# Side-chain replacements in a minibinder against ClpS

The target was the ATP-dependent Clp protease adapter protein ClpS from a Planctomycetota bacterium.

Target sequence: MTSDDPPTTDPSREEERESSVALEEQLDHLWKVIVWNDPVNLMTYVVYVIQRLFGYSIEKATKMMLEIHNDGKSIVKITEREKGERYIASLHSFGLQATMEKER

Starting binder sequence: MTLREALEEYLRTRKEQMEAVAEYKAVRAKKNAGEGGDEEELERELERIMRKIAKYFQQQMELEELIRELIAQL

Modelled complex:
């Protein structure tokens, strides 16, 4: 009974704090995969690559291509770091300009 | 379908697609500016144009495949 911590060791409060930290750490591991506009690439080619790499419908891939064309970029995937890195490498192998950044 | 006919159809389809992309951009600008009436109607119009553009992309991919096959027979 000699070295117990004072009220800051409330087990219920520690459990809530640990759960909140664990949730925030999970969210902190998400990354946006971003394809940037490149005037050299044909729009049809961009749609093809997006469909091939992500398996999206033609409508979803077309919407993303329109975002790239009109807004300069599109977030094509949100995923964990290692999978995002593999997507970036694949996008580069097809000649698209792509980067990734943390979701948060 | 001959190679020449496939190439002509590809070019026509590409022209129509580019016109649809320009239409999409114009409607999008109208929606963003708050012009053109009901926002829900403008969103439905954007979806309609997007689906038309997607059909042109599908057609272009099919024609590209056909053209590739016809060239390989030369």
């Amino acid at each position: 009974m000699t070295s117990d911590d004072p009220p800051t060791t409330d087990p219920s409060r520690e459990e809530e704090r640990e759960s909140s930290v664990a949730l925030e750490e999970q969210l902190d591991h998400l990354w946006k995969v971003i394809v940037w506009n490149d005037p050299v690439n044909l729009m049809t080619y961009v749609v093809y690559v997006i469909q091939r790499l992500f398996g999206y419908s033609i409508e979803k891939a077309t919407k993303m291509m329109l975002e790239i064309h009109n807004d300069g970029k599109s977030i094509v995937k949100i995923t964990e770091r290692e999978k995002g890195e593999r997507y970036i490498a694949s996008l580069h192998s097809f000649g698209l300009q792509a980067t990734m950044e943390k979701e948060r | 379908m001959t190679l020449r006919e496939a190439l002509e159809e590809y070019l026509r389809t590409r022209k129509e697609q580019m016109e649809a992309v320009a239409e999409y951009k114009a409607v999008r600008a109208k929606k963003n500016a708050g012009e053109g009436g009901d926002e829900e109607e403008l969103e439905r119009e954007l979806e309609r144009i997007m689906r038309k553009i997607a059909k042109y992309f599908q057609q272009q991919m099919e024609l590209e495949e056909l053209i590739r096959e016809l060239i390989a027979q030369l």

All structures and effects on binding were predicted by computation, and none was measured in an experiment.

## Mutant 1: Q60F

Q60F, in the binder's second helix, decreased predicted affinity. Gln60 had formed a hydrogen bond to target Thr44, which a phenylalanine side chain cannot do. That loss may have mattered, but the mutant could not be placed reliably on the target. The starting design remained the template, the best design so far and the basis for the next replacement.

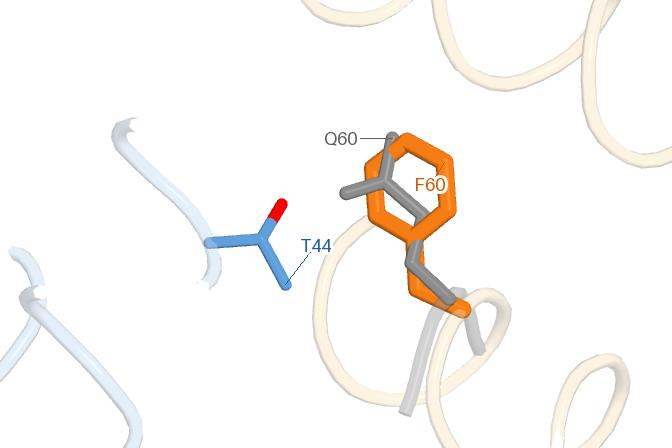
Q60F beside target Thr44, with the old side chain in gray, the new one in orange and the target residue in blue. Here and below, any dashes link polar atoms that lie close in one sampled model; the text follows the consensus of the predictions, so the two can differ.

## Mutant 2: R14Q

Predicted affinity increased greatly with R14Q, in the first helix. Arg14 had only grazed target Leu42, and Gln14 made no lasting contact with the target. The replacement removed a positive charge at the rim of the interface, but the contacts did not explain so large a gain. R14Q was carried forward in the new template.

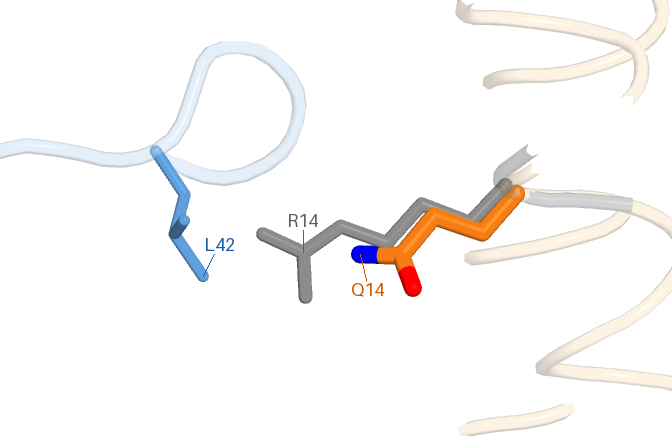
R14Q shown with target Leu42.

## Mutant 3: A54N

A54N, in the second helix, was predicted to be strongly deleterious. The methyl group of Ala54 had nestled against target Ile58, Glu59 and Thr62, and no dependable binding arrangement emerged with asparagine. A larger, polar side chain probably did not fit this close approach between helices. Alanine was retained.

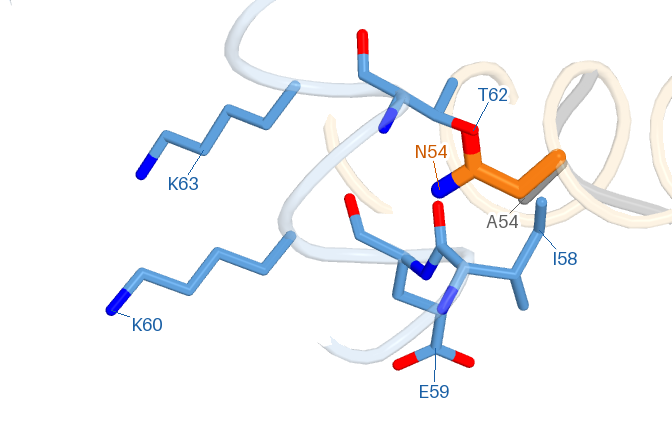
A54N laid onto the earlier design's pose, among target Ile58, Glu59, Lys60, Thr62 and Lys63.

## Mutant 4: M61I

M61I, farther along the second helix, produced a large increase in predicted affinity. Met61 had reached target Thr44, Val47, Tyr48 and Ile58, whereas Ile61 rested on Tyr48 alone. Next to it, binder Gln60 gained packing against target Thr44. The shorter, less flexible hydrophobic side chain may have let the helix settle better despite its narrower reach. M61I joined R14Q in the template.

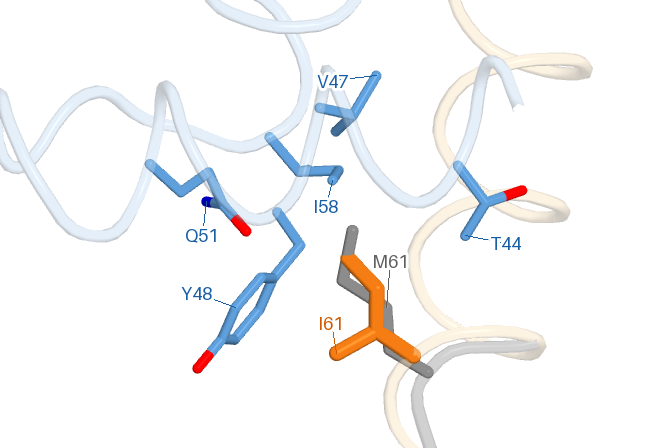
M61I with target Thr44, Val47, Tyr48, Gln51 and Ile58.

## Mutant 5: F57Y

Predicted affinity decreased sharply with F57Y. Phe57, on the second helix, had sat at the center of the interface against target Met43, Thr44, Val47 and Thr62. The mutant's position on the target was uncertain, but a plausible inference was that this largely nonpolar site had neither room nor a partner for the added hydroxyl group. The template kept phenylalanine.

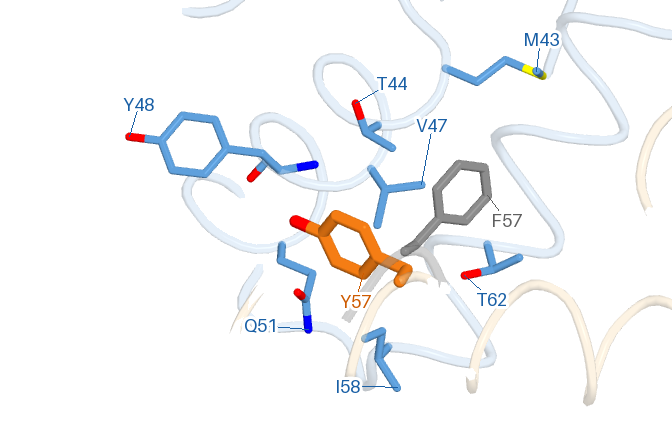
F57Y among target Met43, Thr44, Val47, Tyr48, Gln51, Ile58 and Thr62.

## Mutant 6: Q60E

Q60E was predicted to be beneficial. Glu60 kept both the hydrogen bond and the packing that Gln60 had made with target Thr44, while binder Arg51 lost its packing on target Glu59. Glutamate has nearly the shape of glutamine, and its carboxylate may have been a better acceptor for the threonine hydroxyl, although the contacts alone did not establish this. The template became R14Q/Q60E/M61I.

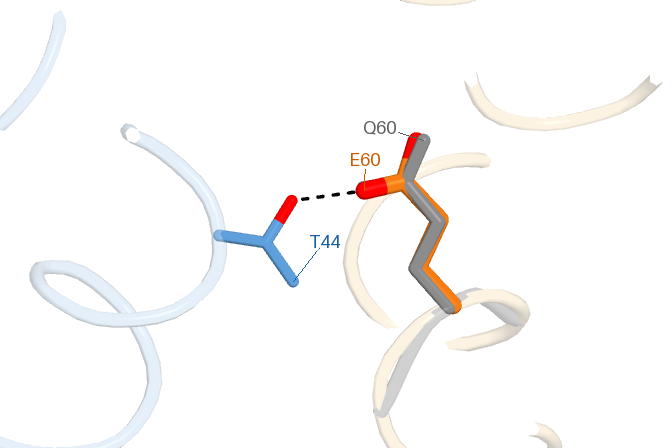
Q60E next to target Thr44.

## Mutant 7: M50L

M50L, in the second helix, decreased predicted affinity. Met50 had stretched across target Glu59, Thr62, Lys63 and Leu66. Leu50 retained only Thr62 and Lys63, and binder Glu60 also stopped packing against target Thr44. Leucine is hydrophobic too, but its shorter, branched shape seemed less able to follow this surface. Methionine stayed.

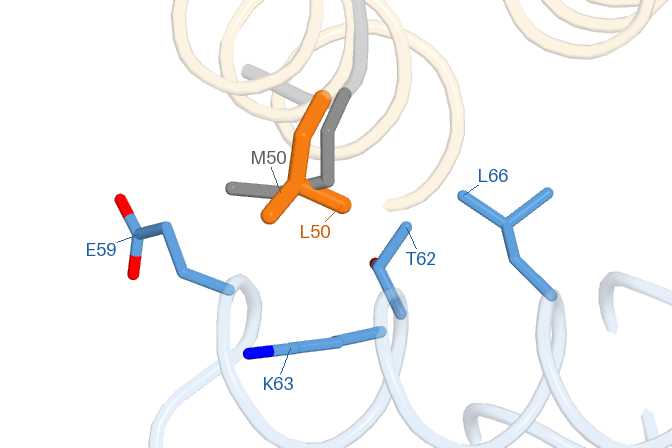
M50L facing target Glu59, Thr62, Lys63 and Leu66.

## Mutant 8: E64M

E64M was predicted to be neutral. Glu64, on the second helix, had only brushed target Thr44, and Met64 found no consistent partner. Binder Arg51 regained packing on target Glu59, with no evident benefit. The new hydrophobic group apparently lay too far out to be buried, and it was not adopted.

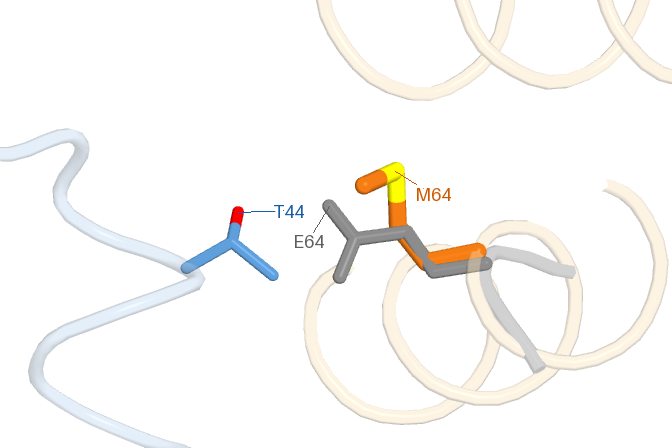
E64M shown with target Thr44.

## Mutant 9: L42H

Predicted affinity was essentially unchanged by L42H, early in the binder's second helix. Neither leucine nor histidine at this position made a persistent contact with the target, which probably explained why such different chemistry was tolerated. The template was left as it was.

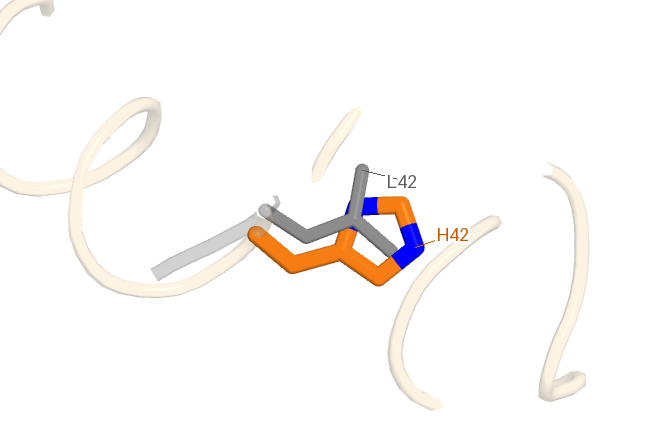
L42H in the binder, with no target residue near enough to be drawn.

## Mutant 10: I61M

The reversion I61M was predicted to be deleterious. Methionine again spread over target Thr44, Val47, Tyr48 and Ile58, where isoleucine had packed only against Tyr48. The preference for isoleucine thus held with either glutamine or glutamate at binder position 60, and touching more of the target did not make a better design. Ile61 remained in the template.

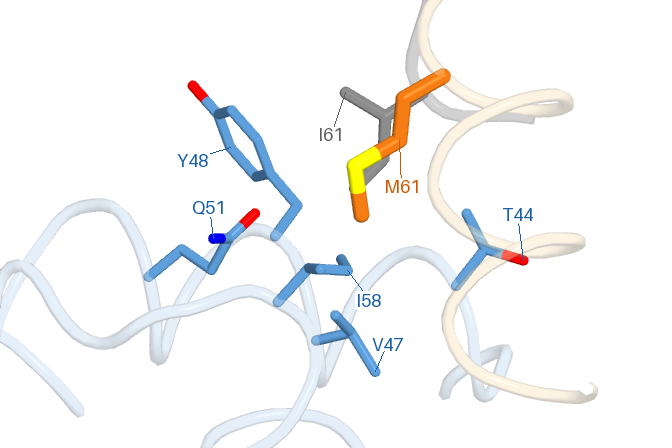
I61M with target Thr44, Val47, Tyr48, Gln51 and Ile58.

## Mutant 11: F57K

F57K caused a large decrease in predicted affinity. In the template, the Phe57 ring lay against target Met43, Thr44, Val47, Thr62 and Met65, while the lysine mutant gave no trustworthy complex. Losing the broad aromatic surface and bringing a charge into a nonpolar site were both likely to be costly. The replacement was dropped.

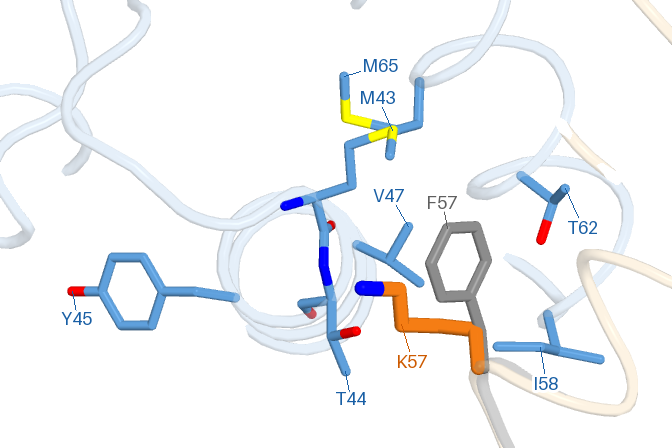
F57K laid onto the earlier design's pose, among target Met43, Thr44, Tyr45, Val47, Ile58, Thr62 and Met65.

## Mutant 12: R51M

R51M, in the second helix, left predicted affinity about the same. Arg51 had made only glancing contact with target Glu59, and Met51 packed against that residue. Nonpolar contact with a charged side chain at the edge of the site probably offered little. The template kept arginine.

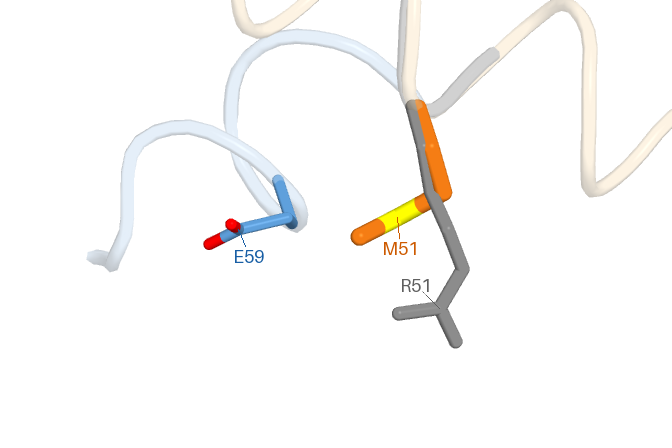
R51M beside target Glu59.

## Mutant 13: K25F

K25F, in the first helix, was predicted to be highly deleterious. Lys25 had scarcely reached target Asn70, yet with phenylalanine the binder had no well-defined position on the target. So slight a contact did not explain the result, though a rigid ring might have crowded the neighboring surface. Lysine was retained.

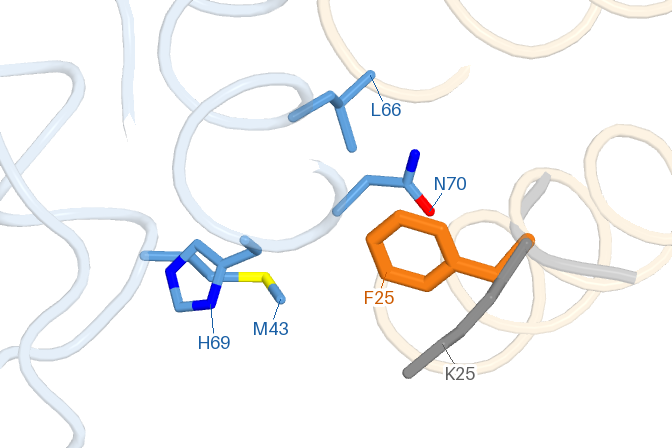
K25F near target Met43, Leu66, His69 and Asn70.

## Mutant 14: I61S

With I61S, predicted affinity decreased steeply. Ser61 lost the packing of Ile61 on target Tyr48 and found nothing in its place, and binder Glu60 no longer packed on target Thr44. Together with the methionine comparisons, this suggested that position 61 needed compact hydrophobic bulk, which small, polar serine could not supply. Isoleucine stayed.

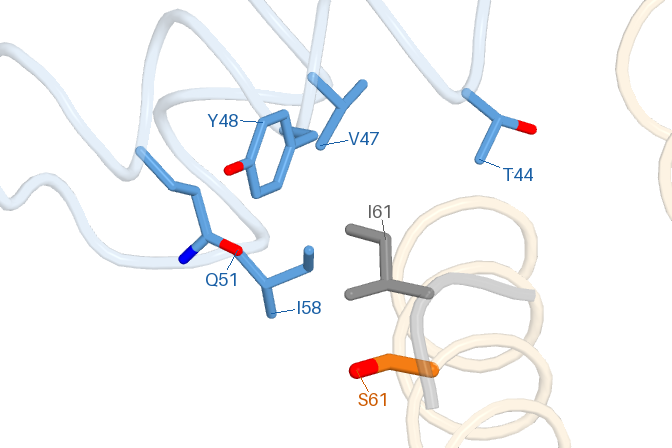
I61S with target Thr44, Val47, Tyr48, Gln51 and Ile58.

## Mutant 15: Y24D

Y24D, in the first helix, decreased predicted affinity. Like Tyr24, Asp24 packed on target Leu66, and it added a hydrogen bond to target Asn70. That asparagine also gained a backbone hydrogen bond with binder Val21 and packing from binder Lys25, while binder Arg28 gained packing on target Asp71.

Across the interface, however, binder Glu60 lost its hydrogen bond and packing with target Thr44, and binder Ile61 left target Tyr48. The binder appeared to have shifted toward Asn70 at the expense of more valuable contacts. The template did not change.

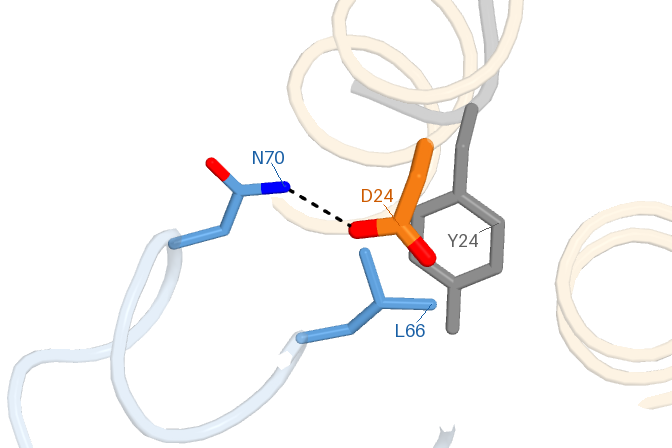
Y24D beside target Leu66 and Asn70.

## Mutant 16: Y24W

At the same position, Y24W was predicted to be neutral. Trp24 preserved the contact of tyrosine with target Leu66 and extended to target Asn70. Binder Lys25 gained a hydrogen bond and packing with target His69, while binder Arg28 lost its packing on Asn70. Either aromatic ring seemed adequate here, and the template kept tyrosine.

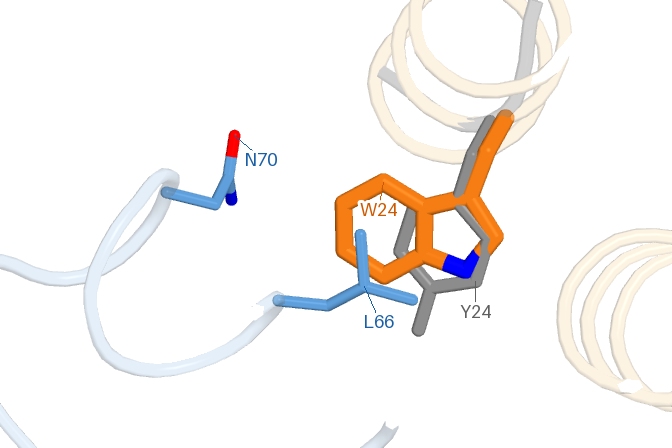
Y24W beside target Leu66 and Asn70.

## Mutant 17: F57Y

F57Y, now made in the template containing Glu60, again greatly decreased predicted affinity. Tyr57 kept the contacts of phenylalanine with target Thr44 and Val47, but traded Met43, Thr62 and Met65 for Tyr48 and Ile58, and hydrogen-bonded to the Tyr48 backbone. Binder Glu60 and Ile61 lost their contacts with target Thr44 and Tyr48, respectively. Satisfying the hydroxyl group may have drawn the ring out of its site and displaced its neighbors. Phenylalanine was retained.

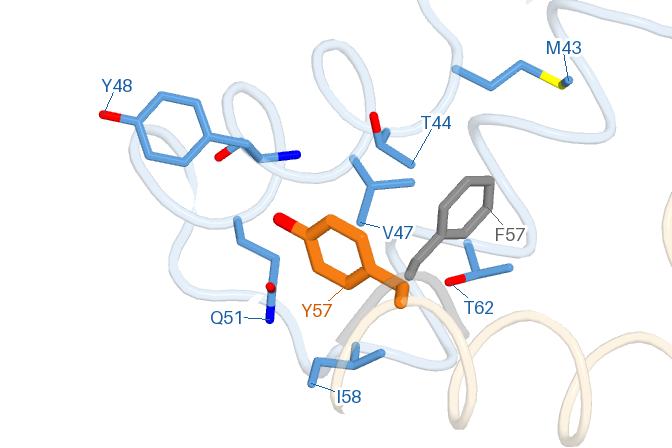
F57Y among target Met43, Thr44, Val47, Tyr48, Gln51, Ile58 and Thr62.

## Mutant 18: E47D

E47D, in the second helix, had no appreciable effect on predicted affinity. Glu47 had been just within reach of target Lys63, and the shorter aspartate kept the charge but made no sustained contact. That marginal interaction probably contributed little. The replacement was not carried forward.

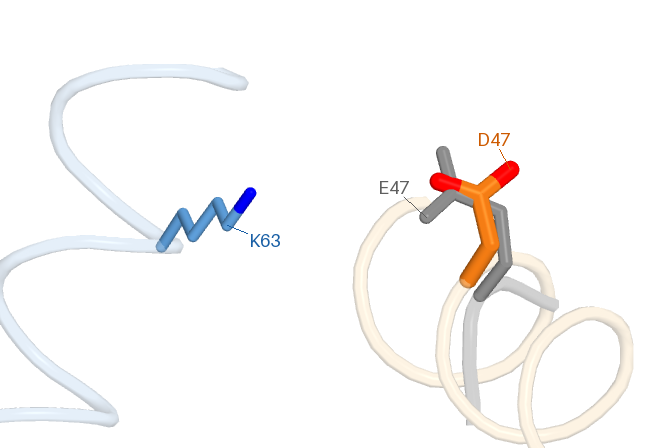
E47D shown with target Lys63.

## The final design: R14Q/Q60E/M61I

The best design overall was R14Q/Q60E/M61I. Its predicted affinity was far higher than that of the starting binder, and its interface was modelled with confidence.

Final binder sequence: MTLREALEEYLRTQKEQMEAVAEYKAVRAKKNAGEGGDEEELERELERIMRKIAKYFQQEIELEELIRELIAQL

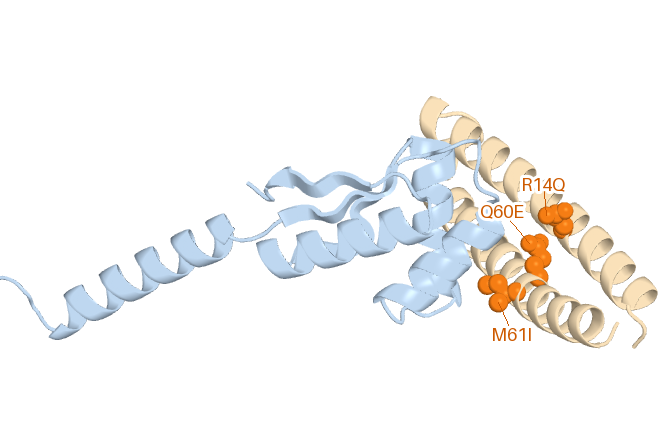
The whole final complex, with the target in pale blue, the binder in pale orange and the R14Q/Q60E/M61I side chains as orange spheres.

## What this target wanted from a binder

The predictions favored a closely fitted hydrophobic face on the binder's second helix. Its center was Phe57, an unsubstituted aromatic ring against target Met43, Thr44, Val47, Thr62 and Met65. Small Ala54 suited the close approach to target Ile58, Glu59 and Thr62, while long, flexible Met50 spanned the surface from target Glu59 to Leu66. At the other end, the preferred pair was compact, hydrophobic Ile61 on target Tyr48 and a hydrogen-bond acceptor, Glu60, at target Thr44.

On the first helix, the predictions favored an aromatic residue at position 24 against target Leu66 and, for unclear reasons, glutamine over arginine at position 14. Binder Val21 and Ile53 added nonpolar packing around target Leu66, and binder Arg28 formed a salt bridge with target Asp71, but these positions were never varied.

The replacements to avoid, according to the predictions, were tyrosine or lysine at binder position 57, asparagine at 54, serine or methionine at 61, leucine at 50, aspartate at 24, and phenylalanine at 25 or 60. Those tried at the outlying positions 42, 47, 51 and 64 made little difference. Extra contacts, even hydrogen bonds, were not favored when they came with the loss of the binder's hold on target Thr44 and Tyr48 through Glu60 and Ile61.